Interviewer: What stands out most on this target's surface?

Designer: A tyrosine near the end of a helix, a broad aromatic ring beside a lysine. Around it lie greasy isoleucines, leucines and valines, with a strand edge offering backbone for hydrogen bonds. The target is an Asp23/Gls24 family envelope stress response protein from Calorimonas adulescens, possibly only one domain of it. All the structures and effects we discuss are a prediction model's expectations, not measurements, and real binding may differ.

Interviewer: Here are the two sequences we start from.
Target: MAMAVYTKELGTVEISDDVVAAIAGLVTLEIKGVANMSGGVVDGITEVIGRKNLAKGIKVKSNERDVTIDANIVINYGDSIPEVSDNIQRKIKNDVEKYTGLNVVGVNVHVVGISQPEEAKNQQASREDTLQDVVQTT
Starting binder, 92 residues: SSFSFSEAAKLFQSGDNRELVETLKAIFEDGELSSEEKLELIKETMEEYIEEYLDEDDPVRIFLEIMILIVELMLENGTDVTIIFRLLFPDQ

The predicted pose of the binder on its target:
């Protein structure tokens, strides 16, 4: 199994590419404007849990501490592809490095589709419109 | 229904789940356990907590289910237990 590896003061840390891919998938699905990752119709983290496929559409290549992440992404209708892609690259790099200690040397975003226009937008907008009032007081 | 991982992680660490948090930290700190033994105990502890205390749509349940999926991958691939600790407690 392909593994990223680095050394700390007390020894080595080994992280499989599949684990890194799962973490990148988790991060990507939280980003505003991402409908799903390529490989099926997956609308959010709860459906990924039910299918046990958090890493769908993510490929990781590692060389010791350095990792390159390729993500096949479906973007929501009406969202800016350049802006969403930039957010994906920044968020994956920052969060994967934070959680794993690896060095993310590249994040390649492959926009493979645009999601269902009105339904996906209405559902996401409706829930986010109530964000301040309903859910996020903590 | 939108799920926020970062917000669920905050709820997980709130006072309502203190017993779970303390149990998981004790497992991480146990110098007598191997990384694999720690991962197995962490998984079992989270599964039992979900079944006993958390409703299907509780954000903390969803958060822990994601952690369990990641722990299962780590067990299959021999990944070091410290990664799941950083995911559970990201500000430490």
């Amino acid at each position: 199994m392909a593994m990223a590896v680095y050394t700390k003061e007390l020894g080595t840390v080994e992280i499989s590419d599949d684990v890194v891919a799962a973490i990148a998938g988790l991060v990507t699905l939280e980003i505003k404007g991402v409908a799903n990752m390529s490989g099926g119709v997956v609308d959010g983290i709860t459906e990924v849990i039910g299918r046990k496929n958090l890493a769908k559409g993510i490929k990781v290549k590692s060389n010791e501490r350095d990792v390159t992440i390729d993500a096949n992404i479906v973007i929501n209708y009406g969202d800016s592809i350049p802006e969403v892609s930039d957010n994906i690259q920044r968020k994956i790099k920052n969060d994967v490095e934070k959680y794993t200690g690896l060095n993310v040397v590249g994040v390649n975003v492959h926009v493979v589709g645009i999601s269902q226009p009105e339904e996906a937008k209405n559902q996401q907008a409706s829930r986010e419109d109530t964000l301040q009032d309903v859910v996020q007081t903590t | 229904s939108s799920f926020s991982f970062s917000e669920a992680a905050k709820l997980f660490q709130s006072g309502d789940n203190r017993e779970l948090v303390e149990t998981l930290k004790a497992i991480f700190e146990d110098g007598e356990l191997s990384s694999e033994e720690k991962l197995e105990l962490i998984k079992e502890t989270m599964e039992e907590y979900i079944e006993e205390y958390l409703d299907e749509d509780d954000p903390v349940r969803i958060f822990l289910e994601i952690m369990i999926l990641i722990v299962e991958l780590m067990l299959e691939n021999g990944t070091d237990v410290t990664i799941i600790f950083r995911l559970l407690f990201p500000d430490q």

Interviewer: So the tyrosine is Tyr99. How does the starting binder meet the target?

Designer: Binder Phe5, on helix 1, covers target Leu26 and Glu30. Helix 4 lays Ile66, Leu69 and Ile70 over target Ile45, Ile49 and Leu54. Further along, binder Thr79 and Asp80 hydrogen-bond to the strand at Ser16 and Glu14, and helix 5 brings Ile83 and Leu87 to Ile15, Ile23 and Tyr99.

Interviewer: Take I62R, on helix 4.

Designer: Predicted binding is reduced. Ile62 only grazes target Thr46 and Ile49 in the parent, while Arg62 lies against Thr46. Elsewhere a salt bridge forms between binder Glu76 and target Arg51, but binder Glu65 loses its contact with Ile49. Perhaps a charged side chain suits this largely greasy patch poorly.

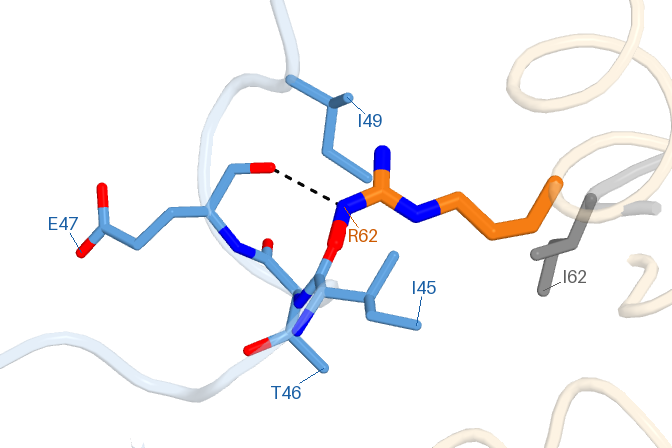
I62R in close-up, with the old side chain in gray, the new one in orange, and target residues Ile45, Thr46, Glu47 and Ile49 in blue. Each close-up shows one of several predicted models, with close polar atoms joined by dashes; the text goes by what most predictions agree on, which may be fewer bonds.

Interviewer: Next is L87Y/P90L, on helix 5 and the loop after it.

Designer: A large predicted loss, so the parent stays. Leu87 sits against target Ile23 and Tyr99; Tyr87 keeps both and adds Leu26. Residue 90 brushes Lys98 and Tyr99 either way. The contacts don't account for the loss, though the bulkier, more polar tyrosine may fit less well. The two mutations come together, so neither can be blamed alone.

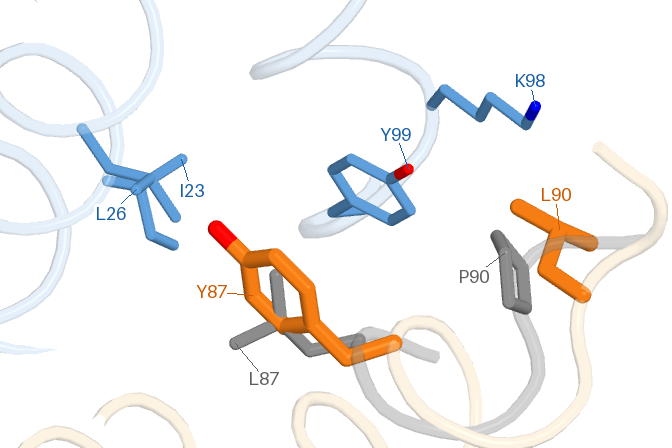
L87Y/P90L beside target residues Ile23, Leu26, Lys98 and Tyr99.

Interviewer: What about E7N/L73F, on helices 1 and 4?

Designer: This mutant is predicted to weaken binding severely. In the parent, Glu7 has no lasting target contact and Leu73 lightly meets Asp18, Val19 and Ala22. The model can't place the mutant reliably, so there are no new contacts to interpret. Phenylalanine's extra size at 73 is one possible cause, but the pair leaves that open.

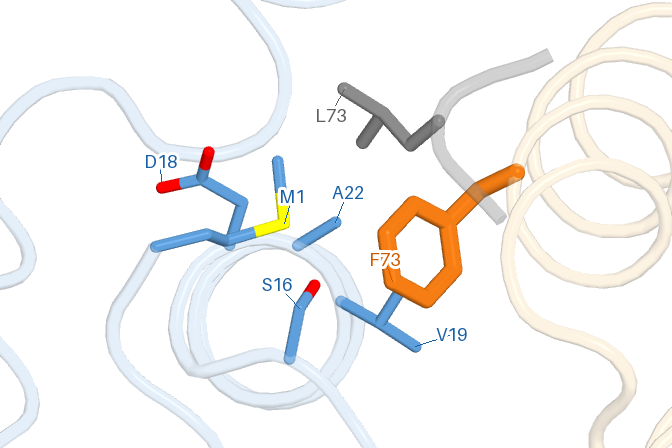
The L73F mutation near target residues Met1, Ser16, Asp18, Val19 and Ala22.

Interviewer: And E7L/R86Y, which returns to position 7 and adds one on helix 5?

Designer: Predicted affinity is lower. Residue 7 stays clear of the target as glutamate or leucine. Arg86 lies along target Tyr99, with the like charge of target Lys8 nearby; Tyr86 removes that clash of charges but hardly meets Tyr99. The lost contact may matter, though the mutations aren't separated.

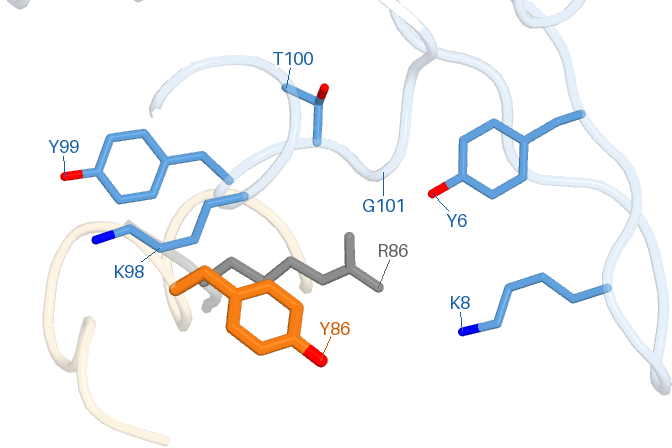
The R86Y mutation among target residues Tyr6, Lys8, Lys98, Tyr99, Thr100 and Gly101.

Interviewer: F5E, at the start of helix 1?

Designer: A large predicted loss. Phe5 covers target Leu26 and Glu30, and its backbone hydrogen-bonds to Glu30. With Glu5 the model finds no dependable placement. The likely reason is simple: an acid replaces a greasy ring next to a leucine and another acid.

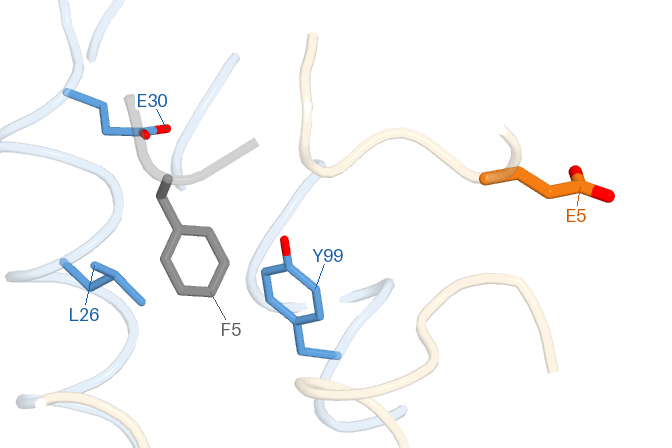
F5E, laid onto the parent's pose, with target residues Leu26, Glu30 and Tyr99.

Interviewer: E65A, on helix 4?

Designer: Predicted binding is reduced. Both Glu65 and Ala65 rest against target Ile49, so the list of contacts doesn't explain the drop. Alanine is shorter and may simply cover less of the isoleucine.

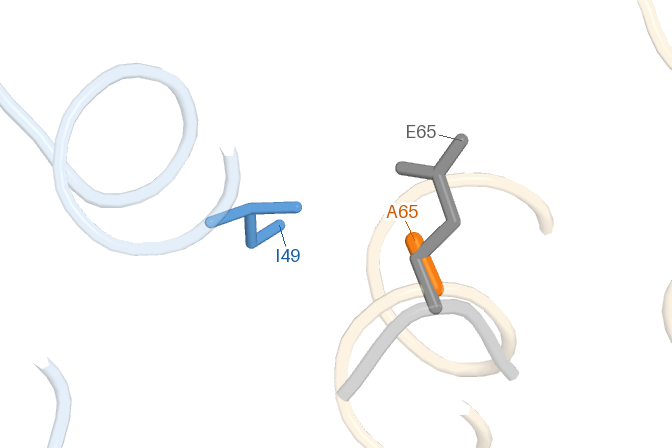
E65A next to target residue Ile49.

Interviewer: L11Y, on helix 1?

Designer: It's predicted to weaken binding, and again the parent stands. Neither Leu11 nor Tyr11 has a lasting contact with the target. The one recorded change is at a distance, where binder Glu65 lets go of Ile49. How the two are linked isn't clear.

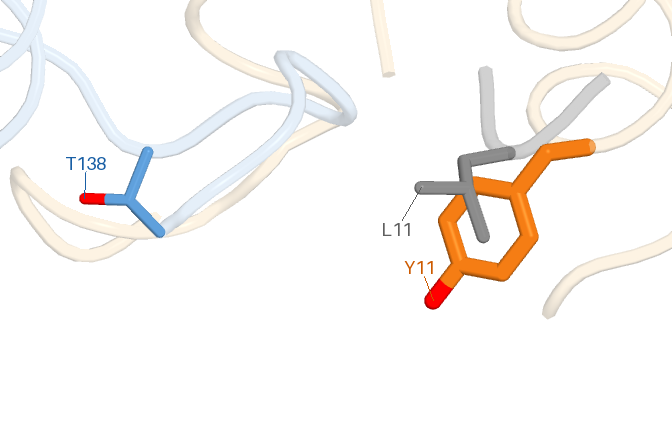
L11Y, with target residue Thr138 the only one drawn.

Interviewer: S1D, at the very first residue?

Designer: No predicted change. Serine and aspartate both sit in a loop without settled target contacts, which fits a neutral result. The parent is kept.

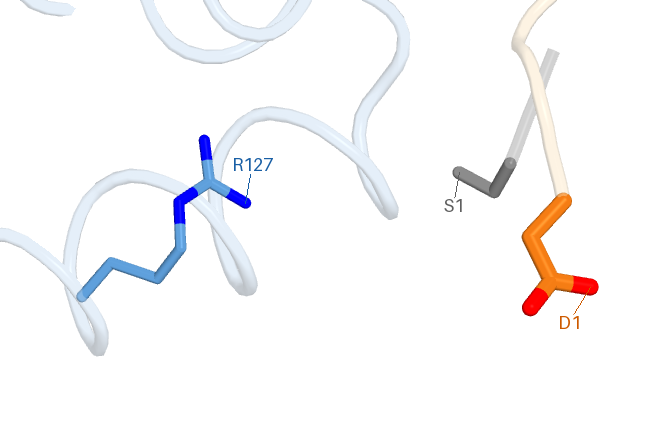
S1D, with target residue Arg127 drawn.

Interviewer: I83F, on helix 5?

Designer: A severe predicted loss. Ile83 nestles against target Ile15 and Thr100. Phe83 touches those two plus Val19 and Ile23, so more contacts come with a worse result. My inference is that the larger ring is too bulky for this spot.

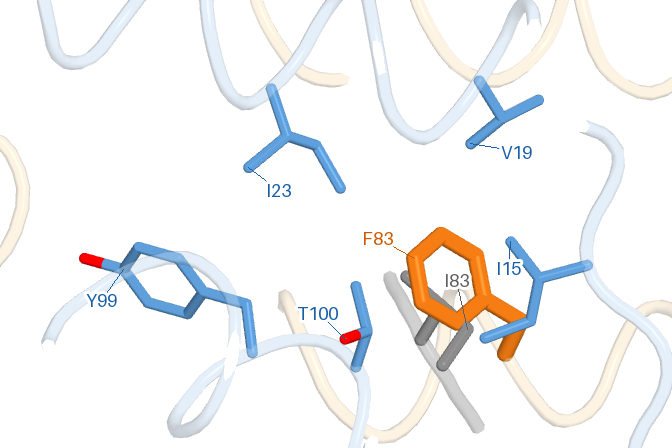
I83F among target residues Ile15, Val19, Ile23, Tyr99 and Thr100.

Interviewer: T82Y/P90D, at the start of helix 5 and in the loop after it?

Designer: Predicted affinity holds steady. Residue 82 makes no steady contact before or after, and residue 90 still only skims target Lys98 and Tyr99. Binder Arg86 moves out of range of Lys8's like charge, with no visible benefit. Neither mutation is carried forward.

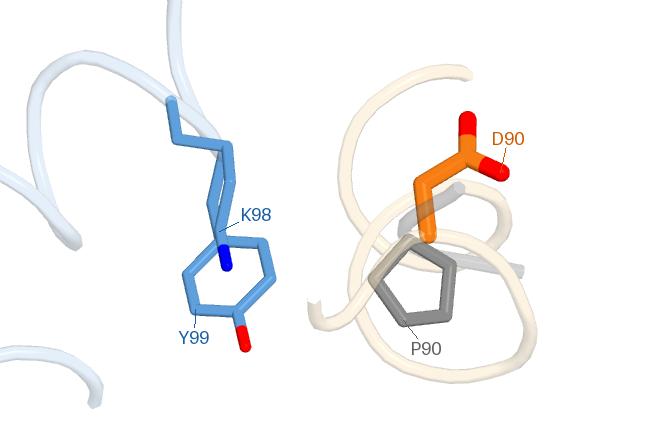
The P90D mutation near target residues Lys98 and Tyr99.

Interviewer: T79S, in the loop between helices 4 and 5?

Designer: A predicted gain, and this mutant becomes the parent. Thr79 touches target Ile15 and its side chain hydrogen-bonds to the backbone of Ser16. Ser79 gives up the Ile15 contact but keeps the hydrogen bond, while neighbouring Asp80 now rests on target Val13. Serine lacks threonine's methyl group, and the smaller side chain may let the loop settle better.

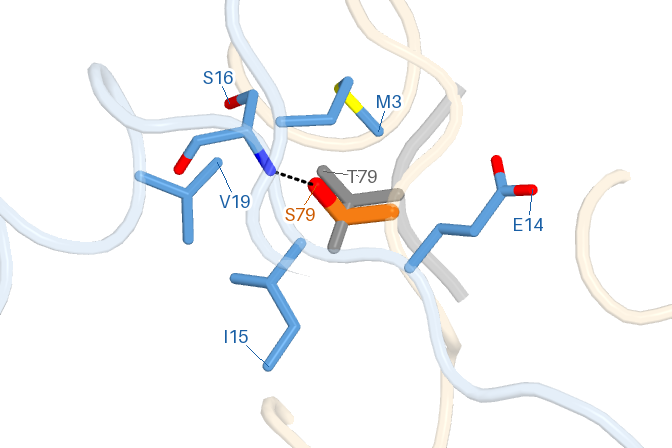
T79S beside target residues Met3, Glu14, Ile15, Ser16 and Val19.

Interviewer: With T79S in place, what does N77S/R86N do, at the end of helix 4 and on helix 5?

Designer: Predicted binding is improved, and both mutations join the parent. Asn77 sits against target Met1 and Ser16; Ser77 keeps Met1 and hydrogen-bonds to Ser16. Arg86 leans on Tyr99; Asn86 does too, and its side chain adds a hydrogen bond to Tyr99's backbone. Small polar groups seem to suit both places, but this mutant alone can't divide the credit.

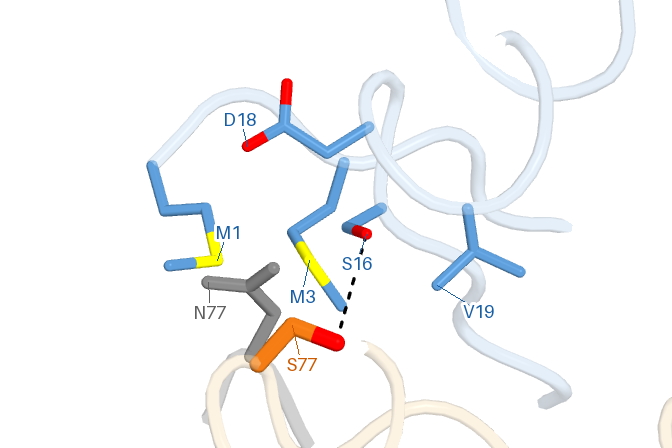
The N77S mutation with target residues Met1, Met3, Ser16, Asp18 and Val19.

Interviewer: S2N, near the start of the chain?

Designer: Predicted binding is unchanged. This loop residue has no lasting target contact as serine or asparagine, so a neutral result is unsurprising. The parent stays.

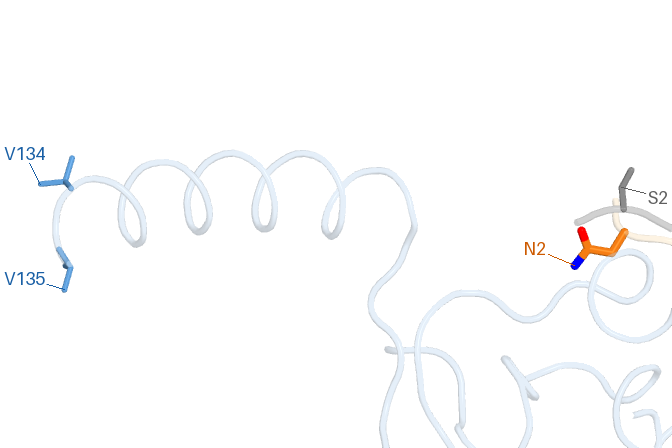
S2N, with target residues Val134 and Val135 drawn.

Interviewer: M74I, on helix 4?

Designer: It comes out level with the parent, which is retained. Met74 and Ile74 both cover target Val19, one greasy side chain replacing another. Nearby, binder Ile62 gains Ile45 while Ile83 loses Thr100.

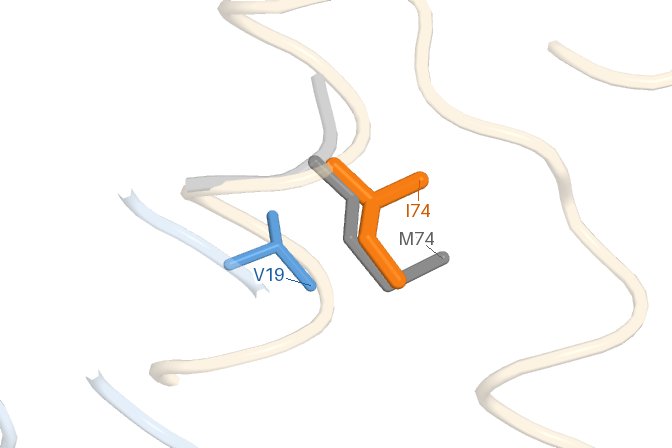
M74I facing target residue Val19.

Interviewer: E76W, also on helix 4?

Designer: A large predicted loss. Glu76 only grazes target Met1, whereas Trp76 presses against it. The added contact doesn't pay; the ring may be too big to fit here without disturbing its surroundings.

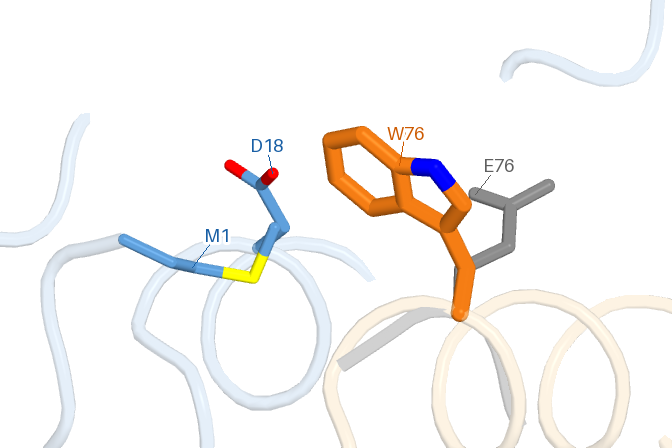
E76W near target residues Met1 and Asp18.

Interviewer: L69V, in the middle of helix 4?

Designer: Predicted affinity is essentially the same, so the mutation isn't adopted. Leu69 reaches target Ile49, Lys52 and Leu54, while the shorter Val69 keeps only Ile49. That shared contact may be the one that counts.

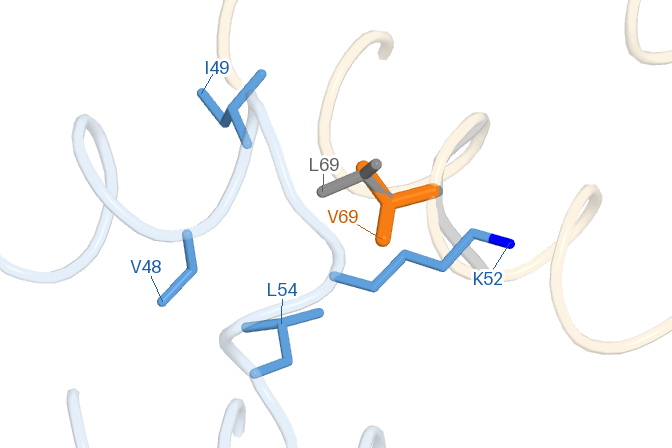
L69V against target residues Val48, Ile49, Lys52 and Leu54.

Interviewer: E36K, on helix 3?

Designer: No predicted difference, even though the charge flips. Neither side chain has a steady contact with the target, so there's little for the charge to act on. The parent remains.

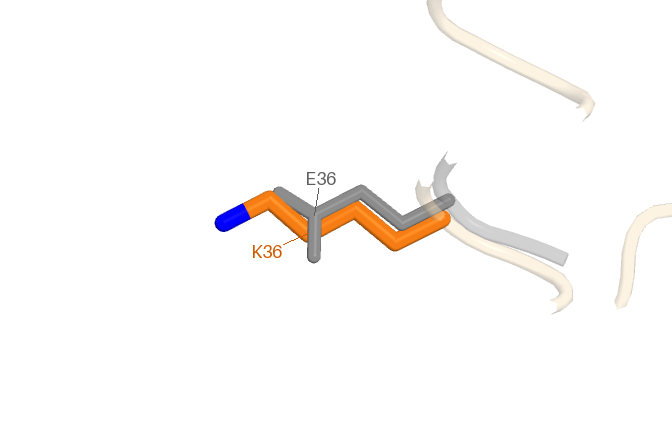
E36K, with no target residue close enough to be drawn.

Interviewer: N86R, which puts the arginine back on helix 5?

Designer: Predicted binding is on a par with the parent, which keeps Asn86. Arg86 still lies against target Tyr99 but loses the hydrogen bond to its backbone, so that bond seems to add little. This mutant also separates the earlier pair: with arginine restored, N77S still holds the predicted gain, so N77S probably accounts for most of it.

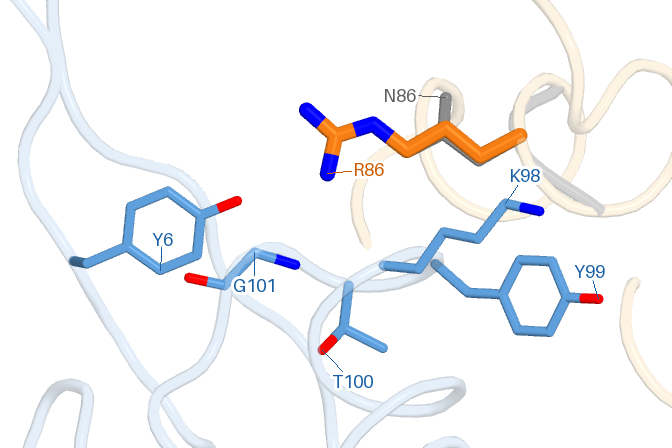
N86R among target residues Tyr6, Lys98, Tyr99, Thr100 and Gly101.

Interviewer: Which design comes out on top?

Designer: The parent carrying N77S, T79S and R86N, with predicted binding better than the starting design's.
Final binder: SSFSFSEAAKLFQSGDNRELVETLKAIFEDGELSSEEKLELIKETMEEYIEEYLDEDDPVRIFLEIMILIVELMLESGSDVTIIFNLLFPDQ

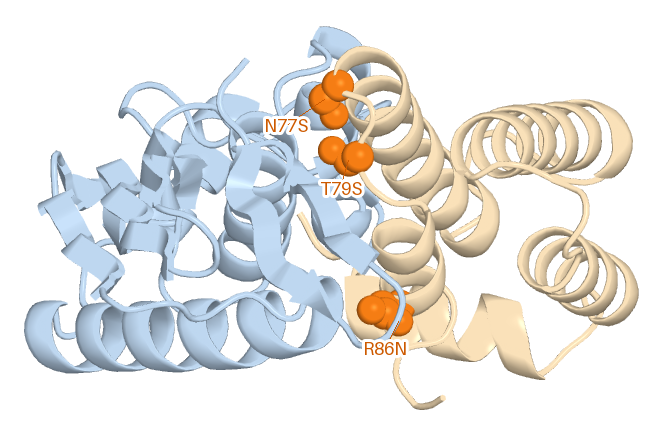
The whole final complex, with the target in pale blue, the binder in pale orange and the side chains that differ from the start as orange spheres.

Interviewer: So what does this target want from a binder?

Designer: The predictions favor a greasy core with small polar groups at the strand edge. On helix 1, position 5 wants phenylalanine over Leu26, not an acid. On helix 4, Ile66, Leu69 and Ile70 cover Ile45, Ile49 and Leu54; valine also serves at 69, while 66 and 70 are untested. Position 74 takes methionine or isoleucine against Val19, and position 65 does better with glutamate than alanine.

By the strand, serine is favored at 77 and 79, where it hydrogen-bonds to Ser16. On helix 5, position 83 wants isoleucine rather than phenylalanine. Leucine at 87 suits Ile23 and Tyr99; tyrosine there fares badly, though only tested alongside P90L. Position 86 accepts asparagine or arginine against Tyr99, with tyrosine doubtful because it was paired with E7L.

The predictions also advise against arginine at 62 and tryptophan at 76. Above all, more contacts don't guarantee a better prediction: I83F and E76W both add them and both lose heavily.